The target is the antibiotic biosynthesis monooxygenase from Candidatus Sericytochromatia bacterium.

Target sequence: MLTIINQLSVKPAYLDQVEAGFLEHLDLLKSCEGFCGFRFLKPIDESSACIVEVSWRDEAAFEAWKQSEHFKLSHANLGQFREAFTGPPKFGRFSVSADIPLKN

Starting minibinder: MSLEEALFYIYGKLLDYGGDEELSRLFYEFFKAKSDEERRRLAKKILKRIREIEREERRRRSQ

All structures and binding effects here are computed predictions, not experimental measurements.

## Mutant 1: F31→Y

Binder F31, on helix 2, rests against target L78, F81, R82 and F85. By the model's prediction, the F31→Y mutant probably binds about as strongly as the starting design, which remains the incumbent. Tyrosine keeps those contacts, reaches target G79 and hydrogen-bonds to the F81 backbone. Binder Y11 meanwhile loses target F71 and F91, so gains and losses may cancel.

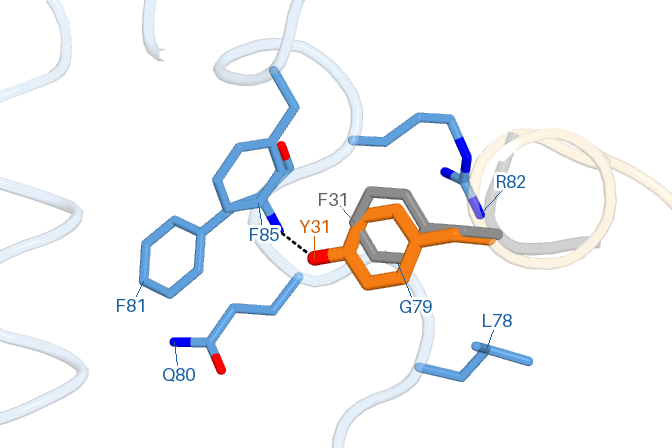
F31→Y beside target L78, F81, R82 and F85, with the old side chain gray, the new one orange and target residues blue. Only one of the repeated predictions is pictured each time, with dashes for its possible hydrogen bonds; the text goes by what most predictions agree on, which may be fewer bonds.

## Mutant 2: D16→Y

Binder D16, on helix 1, forms a salt bridge with target K66 and lies near the like-charged E63. The model says D16→Y weakens the interface, and it is dropped. Tyrosine contacts target F62, E63, K66 and R93, with hydrogen bonds to E63 and K66. These apparently do not make up for the lost charge pair.

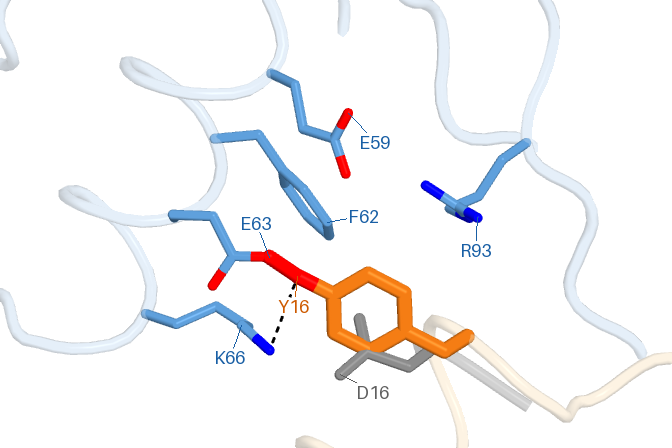
D16→Y with target F62, E63, K66 and R93.

## Mutant 3: L15→M

Binder L15, on helix 1, sits against target F62, W65, K66 and F91. The L15→M mutant's affinity is estimated to be higher than the incumbent's, and it takes over. Methionine keeps these partners and adds target F71, while binder F8 also gains F71 and L7 gains target L78. A longer, flexible side chain probably fits this aromatic cluster better than branched leucine.

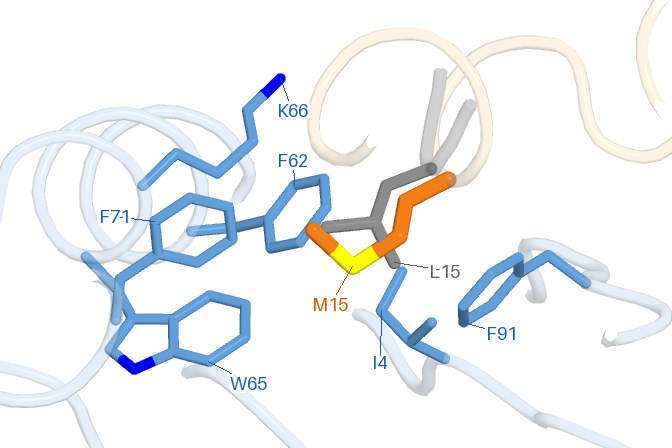
L15→M among target F62, W65, K66, F71 and F91.

## Mutant 4: Y28→W

Binder Y28, on helix 2, lies along the target loop at T86, G87 and P88 and hydrogen-bonds to the backbone from F85 to G87. In simulations of the complex, Y28→W is predicted to bind more favorably than the incumbent, and it is carried forward. Tryptophan gives up the hydrogen bonds and covers target F85 through P88, although binder M15 loses target K66. Broad ring packing seems worth more on this loop than the hydroxyl's bonds.

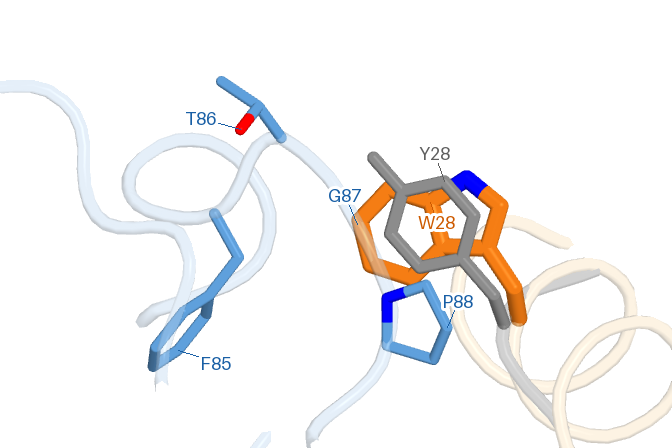
Y28→W against target F85, T86, G87 and P88.

## Mutant 5: G12→S/K32→M/R39→K

Binder G12 only grazes target K66 and F71. Binder K32 leans on target R82 and hydrogen-bonds to its backbone, and R39, on helix 3, puts a like charge near that same arginine. This mutant is expected to bind about as strongly as the incumbent, which stays. Serine makes little more contact than glycine, methionine keeps the packing without the hydrogen bond, and lysine preserves the charge. The set seems tolerated, though opposing effects could be hidden.

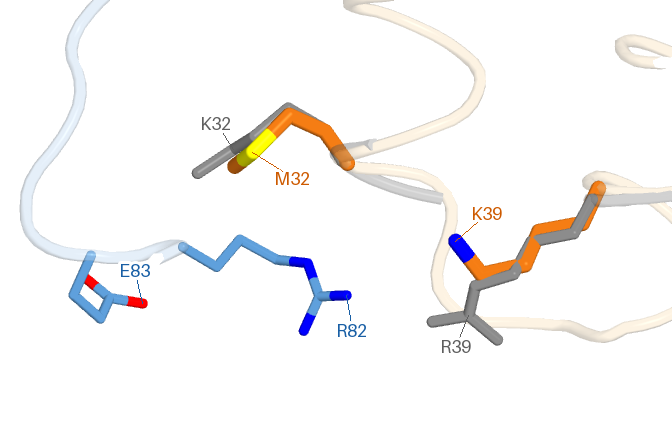
K32→M and R39→K near target R82 and E83.

## Mutant 6: Y11→L

Binder Y11, on helix 1, touches target F71, H75, L78, P89 and F91. The model says Y11→L leaves the interface about as strong, so the incumbent is unchanged. Leucine retains F71, H75 and F91 but not L78 or P89, and binder L14 also loses P89. A smaller hydrophobic side chain appears sufficient here.

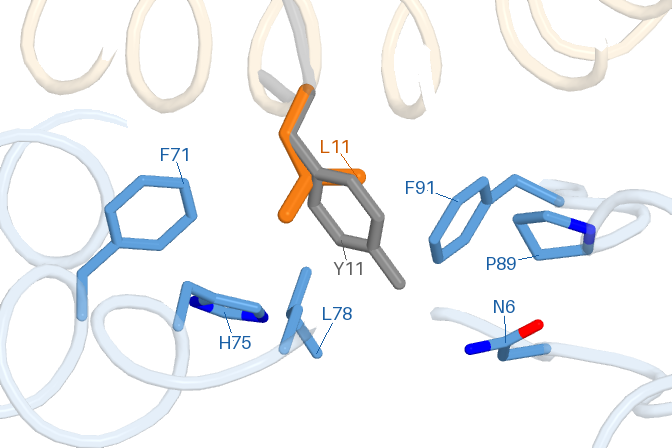
Y11→L with target F71, H75, L78, P89 and F91.

## Mutant 7: G12→N

Binder G12, on helix 1, has no side chain and just brushes target K66 and F71. The affinity of G12→N is estimated to be lower than the incumbent's, and it is not kept. Asparagine meets target K66 and hydrogen-bonds to both its side chain and backbone, while binder D16 gains a salt bridge to target R93. These additions do not explain the decline; crowding at a close approach is one possibility.

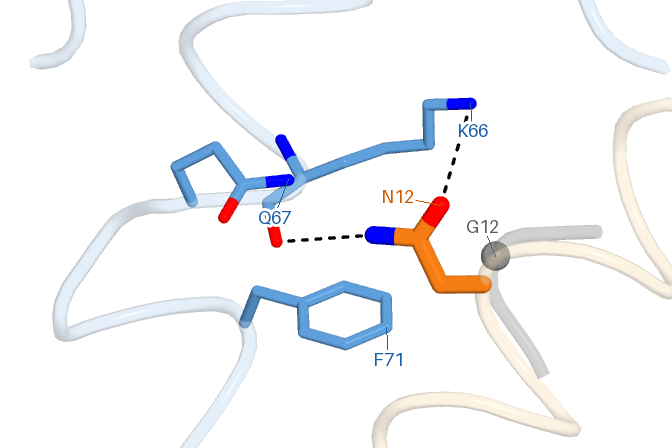
G12→N beside target K66, Q67 and F71.

## Mutant 8: Y11→D/D16→W/W28→V

Binder Y11 contacts the target patch around F71, H75 and F91, D16 pairs with target K66, and W28 covers the target's F85–P88 loop. In simulations, this mutant is predicted to bind far less favorably than the incumbent, and it is discarded. The model cannot place it reliably on the target, so its contacts are unknown. Charging a hydrophobic site, removing a salt bridge and shrinking a large ring could each contribute.

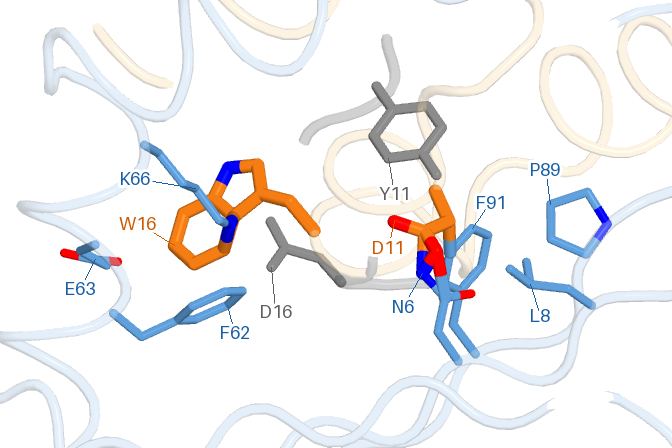
D16→W and Y11→D with target F62, E63, K66, P89 and F91.

## Mutant 9: E37→R

Binder E37, on helix 3, has no lasting contact with the target. As modelled, the E37→R mutant probably binds about as strongly as the incumbent and is not adopted. Arginine also stays clear of the target, which likely explains why reversing the charge matters little. Binder K32 loses its hold on target R82 at no evident cost.

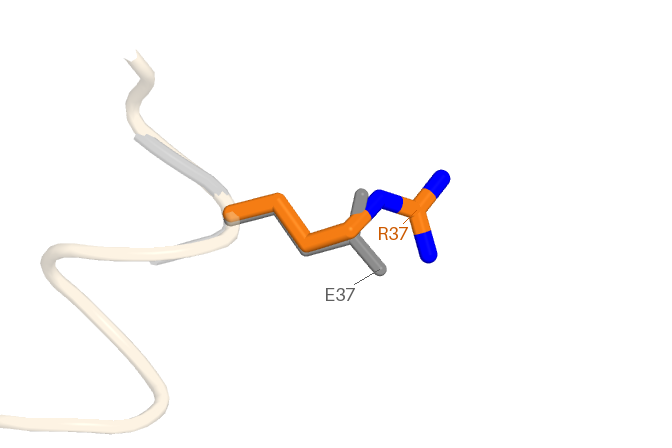
E37→R, with no target residue close enough to be drawn.

## Mutant 10: R39→N

Binder R39, on helix 3, holds its positive charge near target R82. The model says R39→N weakens the interface, so arginine stays. Asparagine makes no persistent target contact, and binder K32 loses its hydrogen bond to the R82 backbone. That bond also disappears in mutants 5 and 9 without a predicted penalty, and removing a repulsion ought to help, so the contacts leave this result unexplained.

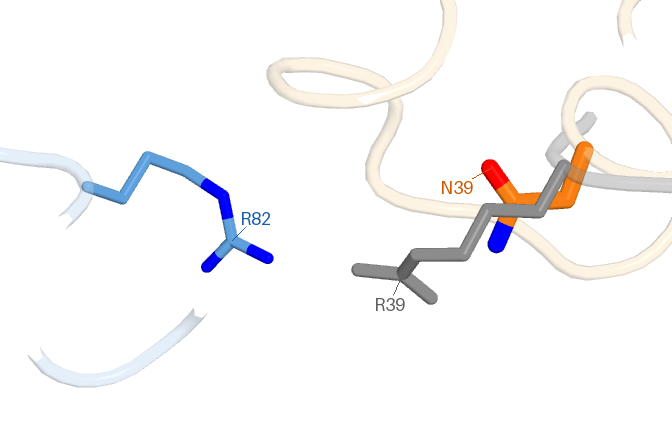
R39→N near target R82.

## Mutant 11: R25→Q

Binder R25, on helix 2, does not consistently touch the target. The affinity of R25→Q is estimated to be close to that of the incumbent, which is retained. Glutamine makes no regular contact either, suggesting that this position lies outside the binding surface.

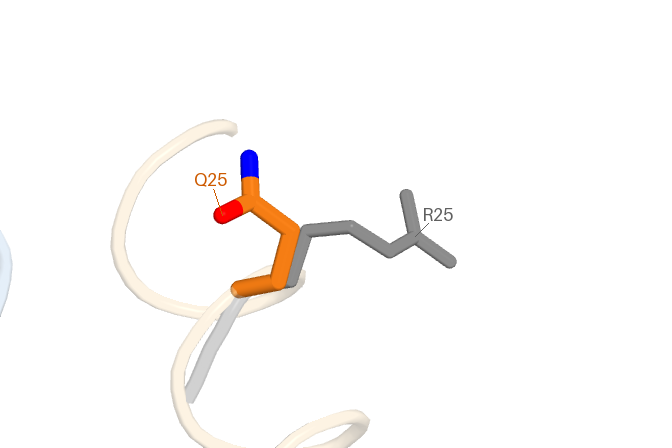
R25→Q, with no target residue near enough to be shown.

## Mutant 12: E4→Q/Y11→L/S24→T

Binder E4, early in helix 1, skims target A76, and S24, on helix 2, skims target P88. Binder Y11 contacts target F71, H75, L78, P89 and F91. In simulations, this mutant is predicted to bind more favorably than the incumbent, which it replaces.

Glutamine hydrogen-bonds to the A76 backbone, threonine packs against P88, and leucine keeps F71, H75 and F91. The binder's G12 backbone also gains a hydrogen bond to target K66. Since Y11→L alone changes little, the gain probably involves the other mutations or their combination with it, but neither can be singled out.

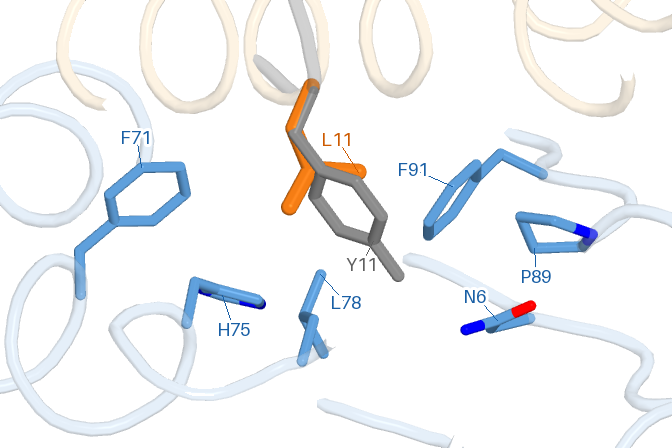
Y11→L among target F71, H75, L78, P89 and F91.

## Mutant 13: M15→N

Binder M15 nestles among target F62, W65, F71 and F91. The M15→N mutant is expected to bind far less strongly than the incumbent and is rejected. Asparagine reaches only F62 and F91, and neighboring binder L11 shifts from target F71 and F91 toward L78. A short polar amide likely underfills the aromatic cluster and is costly to bury there.

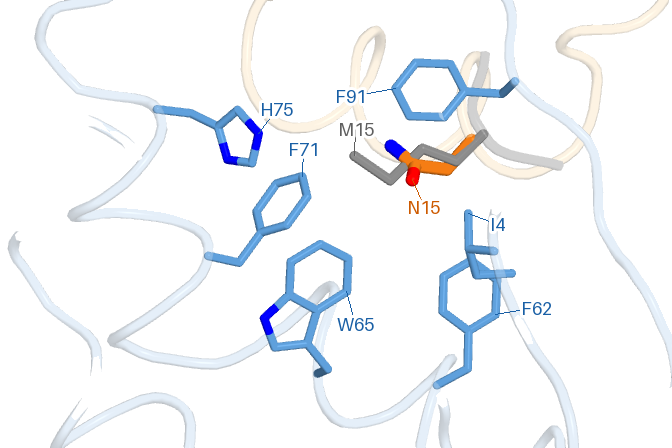
M15→N with target F62, W65, F71 and F91.

## Mutant 14: Q4→Y/L11→F/F27→L

Binder Q4 hydrogen-bonds to the target A76 backbone, L11 touches target F71, H75 and F91, and F27, on helix 2, rests on target P89. The model says these mutations greatly weaken the interface, and none is kept. Tyrosine hardly reaches A76, phenylalanine trades F71 and F91 for L78, and leucine has no stable target contact. Binder L7 also loses target L78. Thinner packing is a plausible cause, but no single mutation can be blamed.

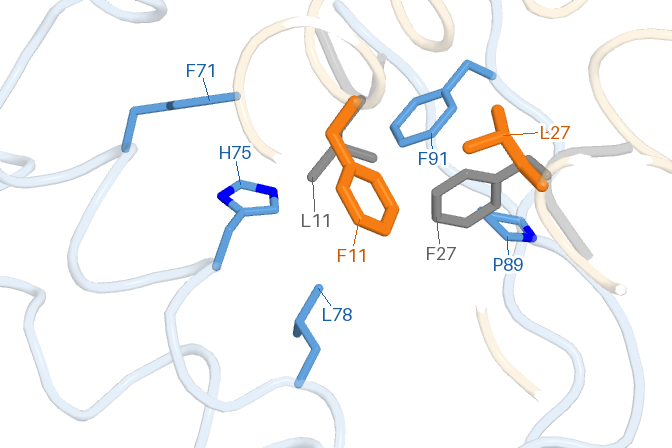
L11→F and F27→L with target F71, H75, L78, P89 and F91.

## Mutant 15: Q4→M

Binder Q4 contacts the target through its hydrogen bond to the A76 backbone. The affinity of Q4→M is estimated to be close to the incumbent's, and glutamine stays. Methionine packs against A76 instead, so that hydrogen bond appears replaceable.

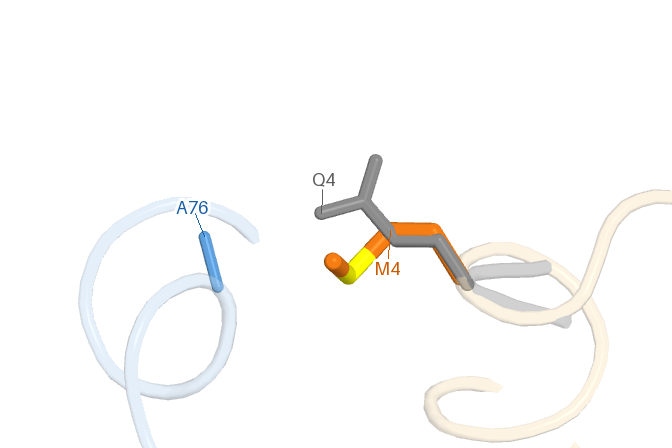
Q4→M beside target A76.

## Mutant 16: F8→I

Binder F8, on helix 1, spreads across target F71, K72, H75 and A76. In simulations, F8→I is predicted to bind less favorably than the incumbent, and it is set aside. Isoleucine retains only F71. Its short, branched side chain probably cannot span this helical surface as a flat ring does.

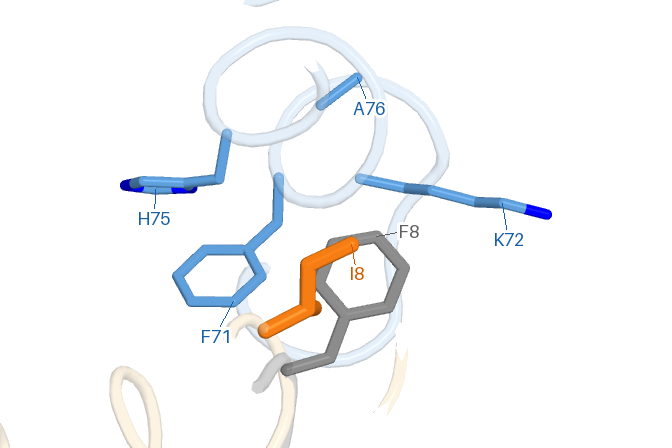
F8→I against target F71, K72, H75 and A76.

## The final design

The best design overall is mutant 12, which carries E4→Q/Y11→L/L15→M/S24→T/Y28→W relative to the start. It is predicted to bind far better than the starting design, with a confidently modelled interface.

Final sequence: MSLQEALFYILGKLMDYGGDEELTRLFWEFFKAKSDEERRRLAKKILKRIREIEREERRRRSQ

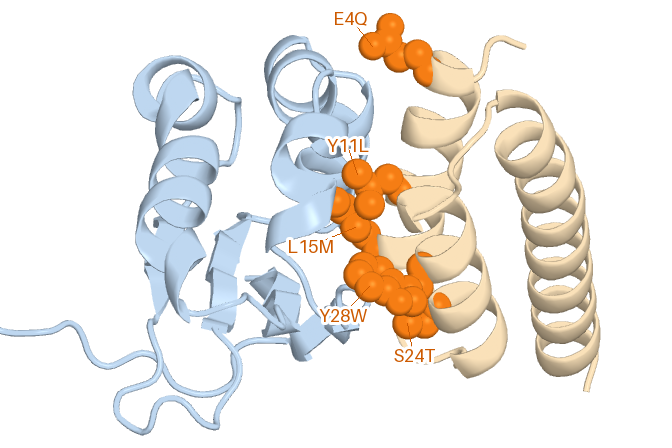
The final complex, with the target pale blue, the binder pale orange and side chains that differ from the start as orange spheres.

## What the target wants

The predictions favor a mostly hydrophobic face across binder helices 1 and 2. On helix 1, they favor a long, flexible nonpolar side chain at position 15, with methionine best among those tried against target F62, W65, F71 and F91. Position 8 prefers phenylalanine to isoleucine over target F71 to A76, and position 11 accepts leucine or tyrosine. Near target K66, a small residue at 12 and aspartate at 16 are favored.

On helix 2, the predictions favor tryptophan at 28 over the target's F85–P88 loop, and phenylalanine or tyrosine at 31 against target L78, R82 and F85. Binder T24 on target P88 and F27 on target P89 are reasonable to keep, though neither is tested alone. Position 4 takes glutamine or methionine, and positions 25 and 37 tolerate the substitutions tried. Position 39 does better with arginine, or possibly lysine, than with asparagine, for unclear reasons.

The predictions argue against a short polar residue at 15, giving up the ring at 8, and trading the salt bridge at 16 for aromatic bulk. Extra hydrogen bonds alone are a poor guide: those added by side chains at 12, 16 and 31 bring no predicted gain, while position 28 improves despite losing them.